Target, an iron-binding zinc finger CDGSH-type domain-containing protein from Bacteria: MKKSQIVLTQYSPFLSVDTPLIAPDGNSMEIPRVCSLCRCGESKYKPMCDGSHSAAGFVGTRENSDKKAPEHYVGKDITIVFDRYLCMGNGACGELESVFGTHDEPKYDPDAASVDEIIATIKNCPSGALSYILAGEHVINYFDKPQVAVEQNGPLHVQGAVNLIDDQESDKLLPMADHYTLCRCGGSKKKPLCDGSHEDNGFEG
Starting binder, an 82-residue minibinder: NEELEEEIYQLFKIIARTAKDTRDPNVKPLSDEEFQEYMKKYEEAEKKGEAKKFLKEVYKELRHRLGKKLREVLKELIEELQ

Here is the predicted structure of the unmutated complex.
Amino acid sequence: MKKSQIVLTQYSPFLSVDTPLIAPDGNSMEIPRVCSLCRCGESKYKPMCDGSHSAAGFVGTRENSDKKAPEHYVGKDITIVFDRYLCMGNGACGELESVFGTHDEPKYDPDAASVDEIIATIKNCPSGALSYILAGEHVINYFDKPQVAVEQNGPLHVQGAVNLIDDQESDKLLPMADHYTLCRCGGSKKKPLCDGSHEDNGFEG
Amino acid sequence: NEELEEEIYQLFKIIARTAKDTRDPNVKPLSDEEFQEYMKKYEEAEKKGEAKKFLKEVYKELRHRLGKKLREVLKELIEELQ
């Protein structure tokens, strides 16, 4: 079976290899085995690259930050695991305020709701920032098959444990991630990951 | 067939664009003029039914301008072409 992967280059679009691509309307796109996905926000043929990144002077260098280990919030029956590095600020977790608080006052109280409610809310996290430990097992894999799903006016949703490979590094960038979101608006402050900037910068595509 | 031709075209474009886009201080990027010349030669090769042969030549000529991991991925993909 061919290995789904996305190759990150510093100055060029994402290279998608052997990874199904799902259009914003939910339909599979017919694509060659390898294709270039826009990350600069300027393509006239989104989500595909058309070379516009060059004229725009796009710089896709990774955010150089002190990545912190995921935080663990240990409860009686379940542990919530939060990787802030992956978080895009979507707010889906805010539907369960007793556990996750609000956008302005987040909290992570694993005893404030049932295990089933917490798991359902965690599974709605589009960026892969939330996962959980239950009965000693860290559950992070929620998707059956590898794919990239394009969100209308939003990021690329990479699902099914697709490898993200930095062209300049020997190891996987996100070796434990089941899913993550990639910036295609060009505005993220933590490239290549989405940080929610597309909601504020008027990105359309 | 059209699927193979499209795959070859995409591989060619990825190689040429990446070689132009590189800002690695240890390599010289393609100039705009060099890039356009590669695009023109690709079109000529495609009309002659020689796009696959040309792709392999371009990879050999430009691989040092690609990152190590991308080079490995592209080499495998090119070797797997029908």

The binder meets the target through two of its helices, helix 1 and helix 4. On the target, the site combines strands (including Val7, Leu15, Val17, Val34 and Ile165), loops (including Tyr11, Ser12, Pro32, Arg33 and Asp167) and a short helical stretch at His53 and Ser54. It is mostly greasy, with one prominent positive charge at Arg33 and acidic groups around Asp167. In the starting design, helix 1 places Leu11 and Ile14 on Val34, while Asp21 hydrogen-bonds to Ser12, His53 and Ser54. Helix 4 places Lys69 by Ile165 and Asp167, and Glu80 in a salt bridge with Arg33. The structures and binding effects described here are plausible, but all are computed predictions, and none has been measured.

Each candidate below changes the parent sequence, meaning the best design so far. A candidate predicted to bind better becomes the new parent.

Q: Any binding penalty from Q10W?
A: None predicted, and no bonus either, so the parent sequence stays. Binder Gln10, on helix 1, rests against target Pro32. Trp10 keeps that contact and adds Val34, Cys35 and Ser36, but nearby Ile14 loses its hold on Val34. The larger aromatic surface may simply be offset by that loss.

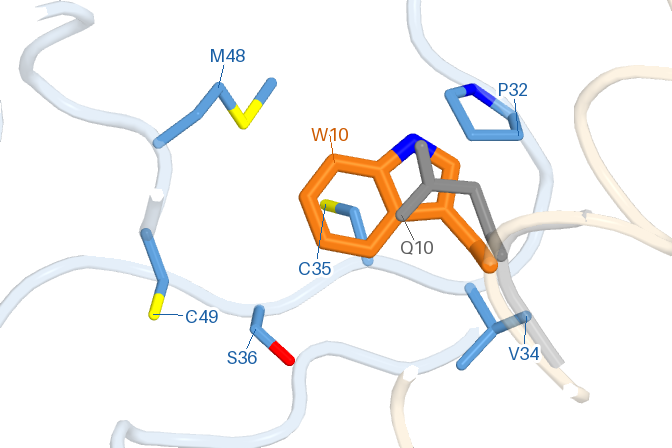
Q10W in close-up, with the old side chain gray, the new one orange and target residues, including Pro32, Val34, Cys35 and Ser36, blue. These views use one predicted model apiece and draw its polar contacts as dashes; only those that persist from model to model count as bonds in the text.

Q: Categorise E80D: affinity-enhancing, affinity-reducing, or affinity-neutral.
A: Affinity-neutral, by prediction, and the parent sequence is unchanged. Glu80 sits on helix 4 and forms a salt bridge with target Arg33. Asp80 forms it too. Both side chains are negatively charged, which is probably what matters beside an arginine.

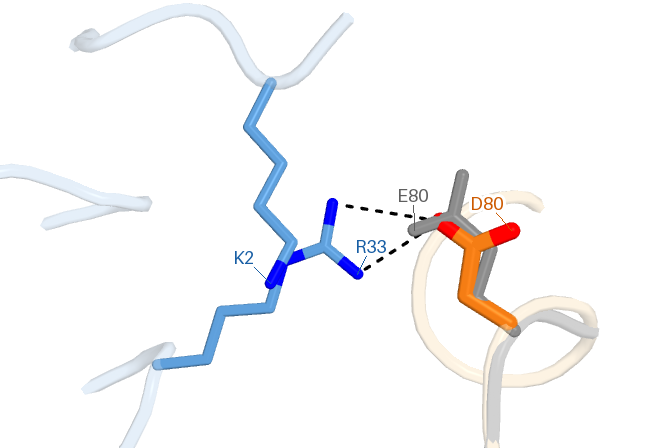
E80D in close-up, with target residues Lys2 and Arg33.

Q: Does L11W/I14Y/D21L/R23Q reduce the binder's affinity for the target?
A: Yes, affinity is predicted to fall sharply, and the parent sequence stays. Before the change, Leu11 and Ile14 cover Val34, Asp21 hydrogen-bonds to Ser12, His53 and Ser54, and the Arg23 side chain hydrogen-bonds to the backbone of Phe58. With all four substitutions, the model no longer settles on a reliable bound arrangement, so there are no new contacts to interpret. Replacing charged Asp21 with greasy Leu may contribute, but the four changes can't be separated.

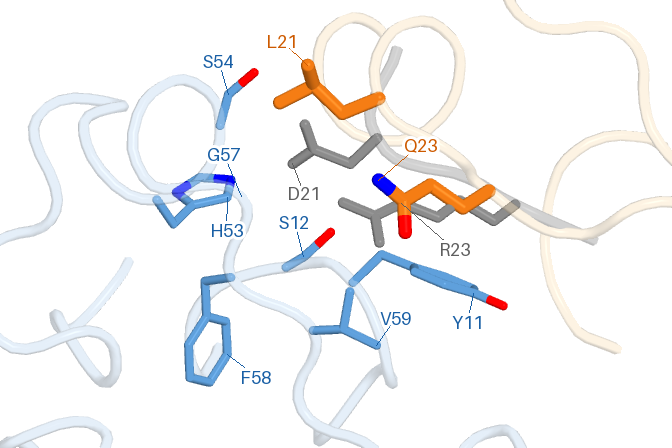
D21L and R23Q in close-up, with target residues Tyr11, Ser12, His53, Ser54 and Phe58.

Q: How does E7K/Q10D/L11F/L70V change affinity for the target?
A: It probably lowers it, so the parent sequence carries on. Glu7 packs against target Arg33, but Lys7 finds no stable partner, perhaps because two positive charges repel. Phe11 loses Leu11's contact with Val34, while Asp10 still touches Pro32. On helix 4, Val70 gains contacts with Leu15 and Asp167, and neighboring Lys69 gains some too. Those gains evidently don't compensate in the prediction, though no single substitution can be blamed.

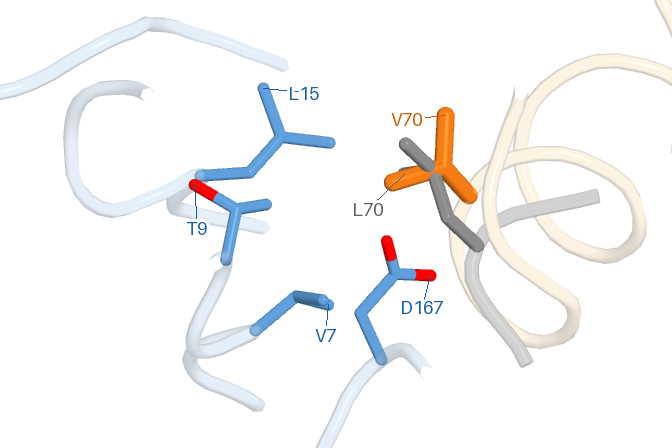
L70V in close-up, with target residues Val7, Thr9, Leu15 and Asp167.

Q: Any binding penalty from R17W?
A: None; it's a predicted bonus, and R17W joins the parent sequence. Arg17, on helix 1, only grazes Ser12, Cys49, Asp50 and Gly51. Trp17 settles firmly against Pro13, Cys49, Asp50, Gly51 and His53. A broad aromatic side chain probably suits this surface better than a flexible charged one. The gain comes even though Gln10 leaves Pro32 and Ile14 leaves Val34.

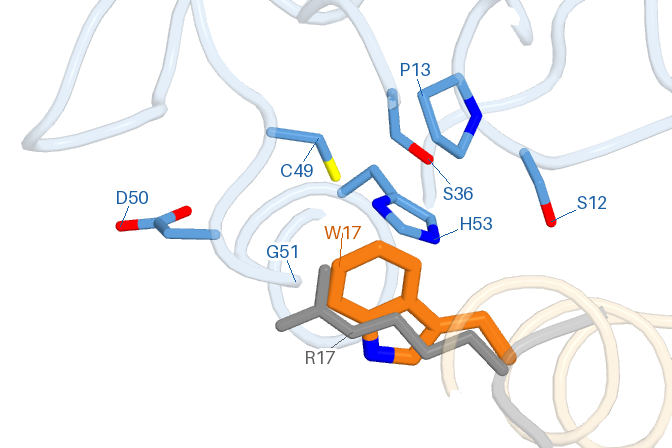
R17W in close-up, with target residues Pro13, Cys49, Asp50, Gly51 and His53.

Q: Categorise D21T: affinity-enhancing, affinity-reducing, or affinity-neutral.
A: Affinity-neutral, by prediction, so Asp21 stays in the parent sequence. Asp21, near the end of helix 1, packs on Tyr11 and hydrogen-bonds to Ser12, His53 and Ser54. Thr21 keeps the bond to Ser12, adds one to the backbone of Tyr11 and rests against Ser54. Threonine is uncharged but still polar, which may be enough here.

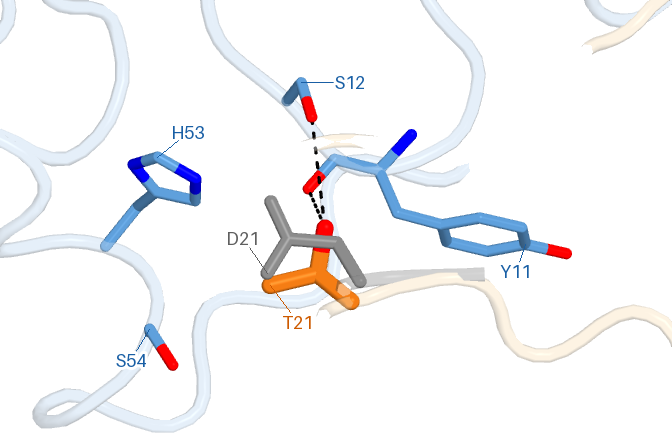
D21T in close-up, with target residues Tyr11, Ser12, His53 and Ser54.

Q: Does I14L/D21S/K69I/L74F reduce the binder's affinity for the target?
A: Yes, the model expects a large drop, and the parent sequence stays. The whole binder shifts on the target. Ser21 makes only glancing contact where Asp21 had hydrogen bonds. Ile69 still touches Ile165 but gives up Lys69's contacts with Asp166 and Asp167, plausibly because it has no charge to offer them. Leu14 finds Leu15 and Val34, while Phe74 finds nothing lasting. With four changes and a moved pose, the cause can't be pinned down.

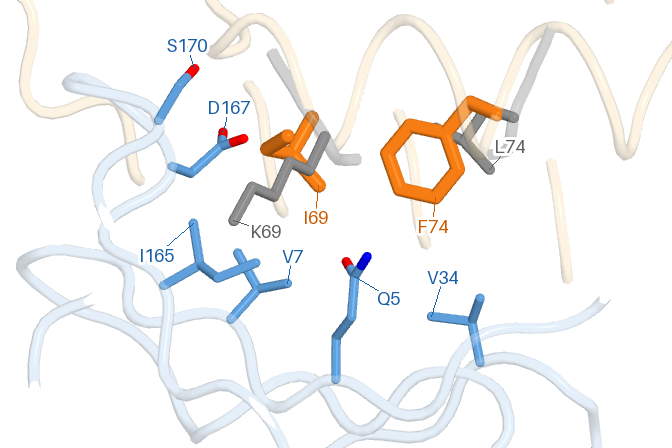
K69I and L74F in close-up, with the old binder laid onto the new pose and target residues including Val7, Ile165 and Asp167.

Q: How does K68E change affinity for the target?
A: It probably leaves it unchanged, and the parent sequence keeps Lys68. This helix 4 residue hydrogen-bonds to Asp167 through its own backbone. With Glu68 that bond is gone and only a faint contact remains, while Glu7 picks up Val34. Swapping positive for negative beside an acidic residue might be expected to hurt, so the side chain here probably matters little.

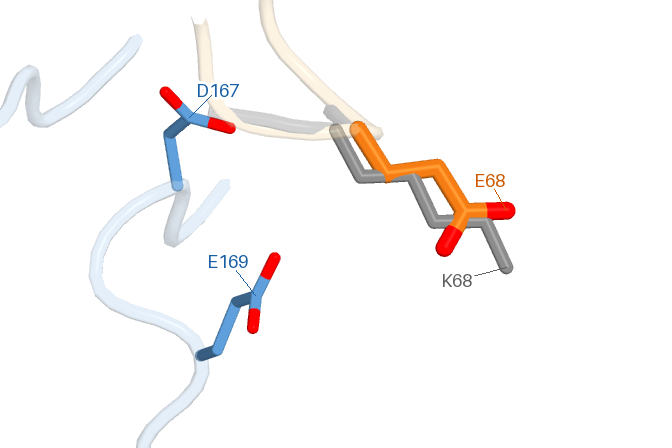
K68E in close-up, with target residues Asp167 and Glu169.

Q: Any binding penalty from L11F?
A: Yes, a predicted penalty, and the parent sequence keeps Leu11. Both Leu11 and Phe11, on helix 1, pack on Val34. The difference lies nearby: Leu77, on helix 4, loses its own contact with Val34, although Gln10 regains Pro32. The bulkier ring may crowd its neighbor. This is a single substitution, so the predicted loss belongs to it.

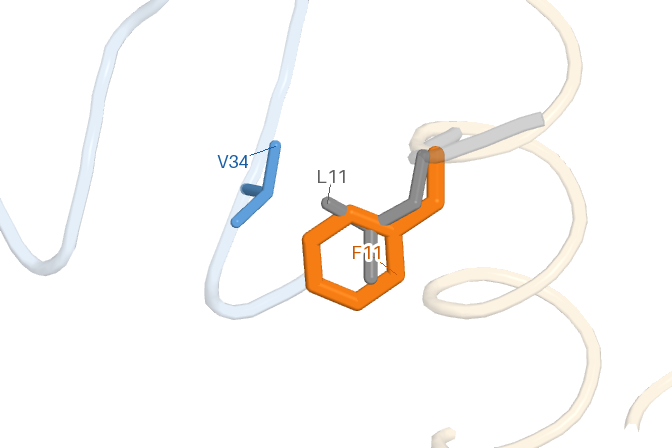
L11F in close-up, with target residue Val34.

Q: Categorise T18V: affinity-enhancing, affinity-reducing, or affinity-neutral.
A: Affinity-enhancing, by prediction, so T18V enters the parent sequence. Thr18, on helix 1, makes only slight contact with Ser12, whereas Val18 packs on Thr9. The greasier side chain probably gains by burying itself against the target.

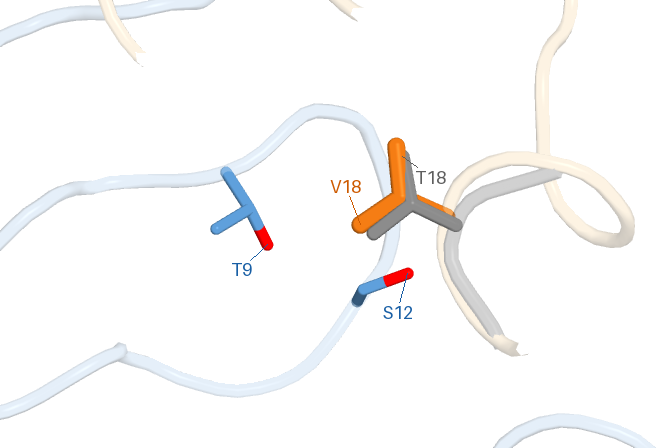
T18V in close-up, with target residues Thr9 and Ser12.

Q: Does L11I/K13L/I14H/T22D reduce the binder's affinity for the target?
A: No, affinity is predicted to increase, and all four substitutions join the parent sequence. Ile11 keeps Val34. His14 keeps Ile14's packing on Pro13 and Leu15 and adds a hydrogen bond to Ser36, which isoleucine's side chain cannot form. Position 13 touches nothing steadily before or after, and position 22 makes only faint contact. Elsewhere, Trp17 reaches Ser36 and Leu70 reaches Val7, while Val18 lets go of Thr9. The new hydrogen bond is an appealing explanation, but the credit can't be divided.

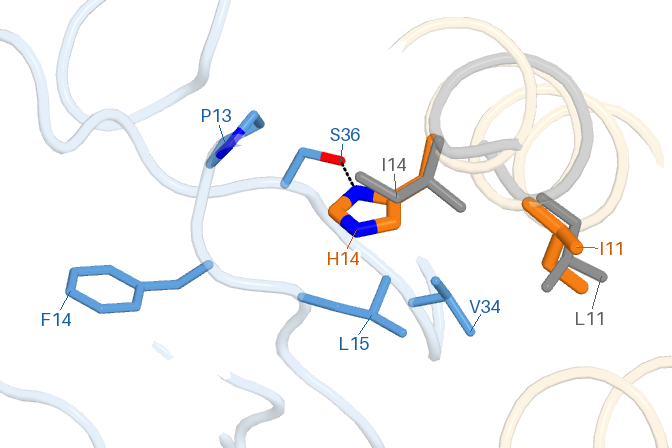
L11I and I14H in close-up, with target residues Pro13, Leu15, Val34 and Ser36.

Q: How does E2R/E7V/H14F/Q36K change affinity for the target?
A: It probably leaves it unchanged, so the parent sequence stands. Phe14 loses the hydrogen bond to Ser36 but packs on Thr9 as well as Pro13 and Leu15. Val7 gives up the salt bridge with Arg33 yet touches both Arg33 and Val34. Greasy contact may be making up for lost polar contact at both positions. Residues 2 and 36 have no steady target contact either way.

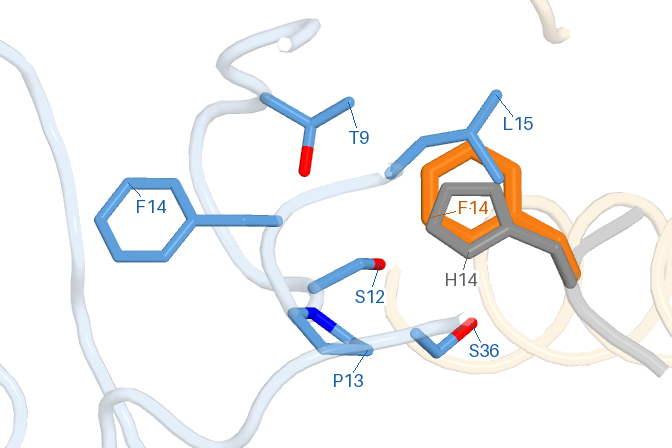
H14F in close-up, with target residues Thr9, Pro13, Leu15 and Ser36.

Q: Any binding penalty from K69R?
A: None predicted, and no bonus either; Lys69 remains in the parent sequence. Arg69, on helix 4, keeps Ile165 and Asp167, reaches Glu169 too, and forms a backbone-to-backbone hydrogen bond with Asp167. Both side chains are positive, which suits this acidic patch.

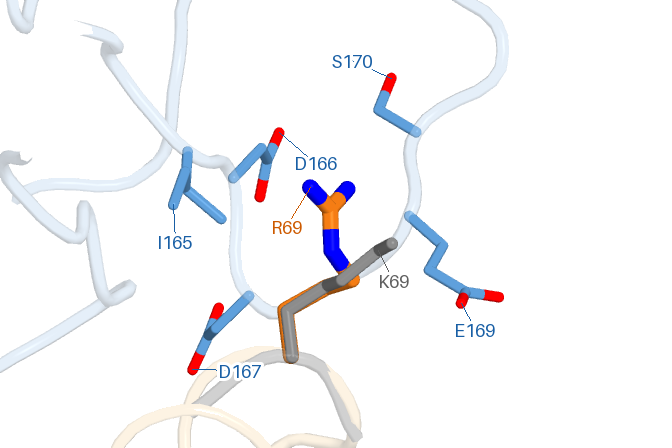
K69R in close-up, with target residues Ile165, Asp167 and Glu169.

Q: Categorise E6G/Q10R/W17H/K68E: affinity-enhancing, affinity-reducing, or affinity-neutral.
A: Affinity-reducing, by prediction, and the parent sequence is kept. His17 holds on to His53 but loses Trp17's contacts with Pro13, Ser36, Cys49, Asp50 and Gly51, as might be expected of a smaller ring. Gly6 gives up Pro32, though Arg10 now touches it and hydrogen-bonds to the backbone of Val34. K68E was neutral alone in an earlier parent, so the other three are likelier sources of the loss.

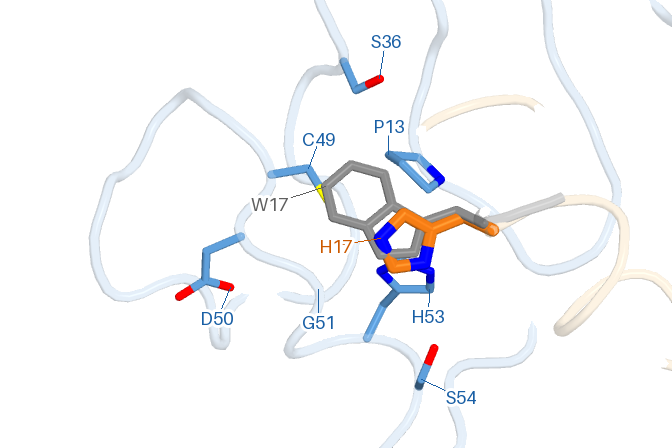
W17H in close-up, with target residues Pro13, Ser36, Cys49, Asp50, Gly51 and His53.

Q: Does D22N reduce the binder's affinity for the target?
A: No, predicted affinity seems steady, and the parent sequence keeps Asp22. This loop residue just grazes Tyr11, and Asn22 has no lasting contact at all. With so little to lose, a flat result is unsurprising.

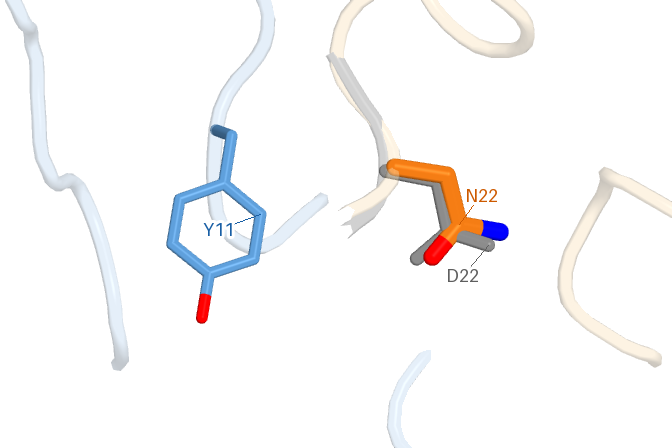
D22N in close-up, with target residue Tyr11.

Q: How does Q10I/I11F/W17Y/K68L change affinity for the target?
A: It probably lowers it a great deal, and the parent sequence stays. Ile10 gains Pro32 and Cys35 while keeping Val34, and Phe11 still packs on Val34. Tyr17 keeps Gly51 and His53 and gains Ser54, but loses Pro13, Ser36, Cys49 and Asp50. Glu7 loses its salt bridge with Arg33, and Asp21 its bond to Ser12. The smaller ring at 17 may matter, and Phe at 11 was unfavorable alone in an earlier parent, but the shares are unknown.

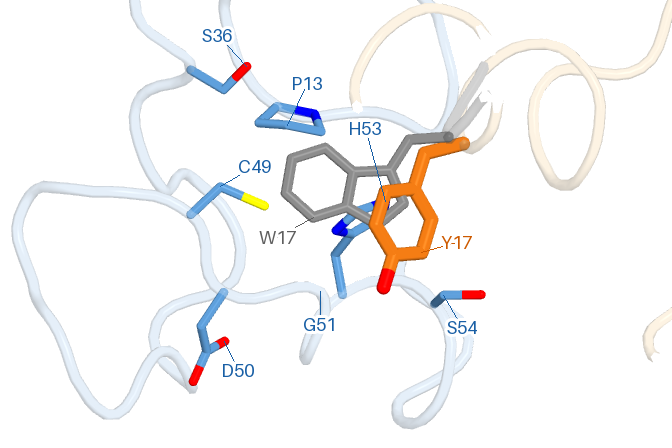
W17Y in close-up, with target residues Pro13, Ser36, Cys49, Asp50, Gly51, His53 and Ser54.

Q: Any binding penalty from H14M/R23Y/V73T/E80Q?
A: Yes, a predicted penalty, so the parent sequence is retained. Met14 keeps Pro13 and Leu15 but not the hydrogen bond to Ser36. Tyr23 loses Arg23's packing on Tyr11 and its bond to the backbone of Phe58. Gln80 hydrogen-bonds to Arg33 but, being uncharged, cannot form the salt bridge. Thr73 still packs on Val7. Several polar contacts weaken together, and none can be singled out.

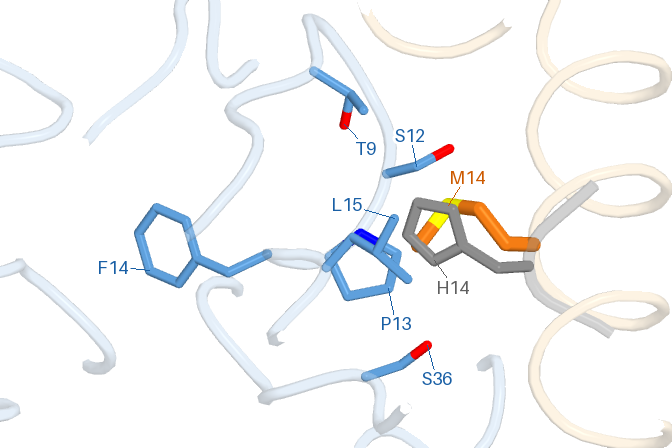
H14M in close-up, with target residues Pro13, Leu15 and Ser36.

Q: Categorise D22Y: affinity-enhancing, affinity-reducing, or affinity-neutral.
A: Affinity-neutral, by prediction, leaving the parent sequence as it was. Tyr22 finds no stable partner on the target, despite being much larger than Asp22. The loop probably sits too far from the surface for its side chain to count.

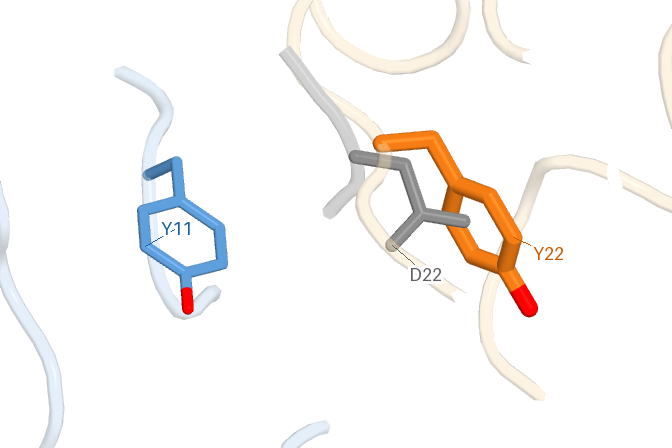
D22Y in close-up, with target residue Tyr11.

The best design overall is therefore the parent sequence carrying L11I, K13L, I14H, R17W, T18V and T22D, and it is predicted to bind far better than the start.

Final binder: NEELEEEIYQIFLHIAWVAKDDRDPNVKPLSDEEFQEYMKKYEEAEKKGEAKKFLKEVYKELRHRLGKKLREVLKELIEELQ

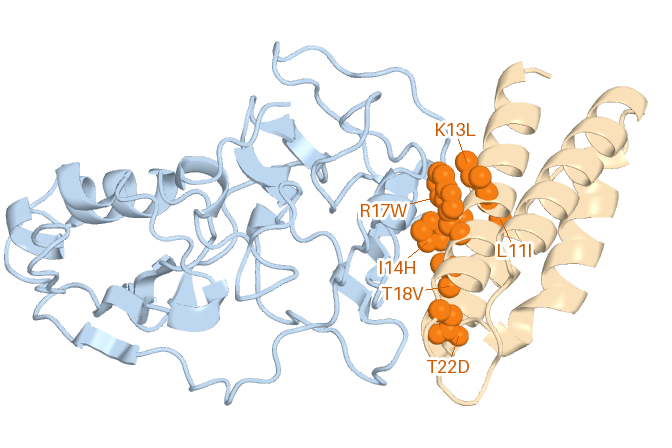
The whole final complex, with the target pale blue, the binder pale orange and the side chains that differ from the start shown as orange spheres.

What does this target want from a binder? The predictions favor a broad aromatic at position 17, where Trp covers Pro13, Cys49, Asp50, Gly51 and His53; His and Tyr appear only in weaker combinations. Position 11 wants a compact greasy residue against Val34. Leu and Ile both serve, while Phe is best avoided. Position 14 should pack on Pro13 and Leu15; His can add a bond to Ser36, and Phe is tolerated in one combination. Val at 18 is favored over Thr, although its contact with Thr9 does not persist in the final design.

Polar positions need matching partners. Position 21 favors a side chain that hydrogen-bonds around Ser12, as Asp and Thr do; Leu and Ser appear only in much weaker combinations. Position 69 suits a positive charge near Asp167, and position 80 a negative one facing Arg33. Glu7 also suits Arg33; Lys there is a poor bet on charge grounds, though Val passes in a neutral combination. Arg23 is worth keeping, since both combinations that replace it do worse, but it is never tested alone. Positions 22 and 68 tolerate change when altered singly, so effort is better spent elsewhere.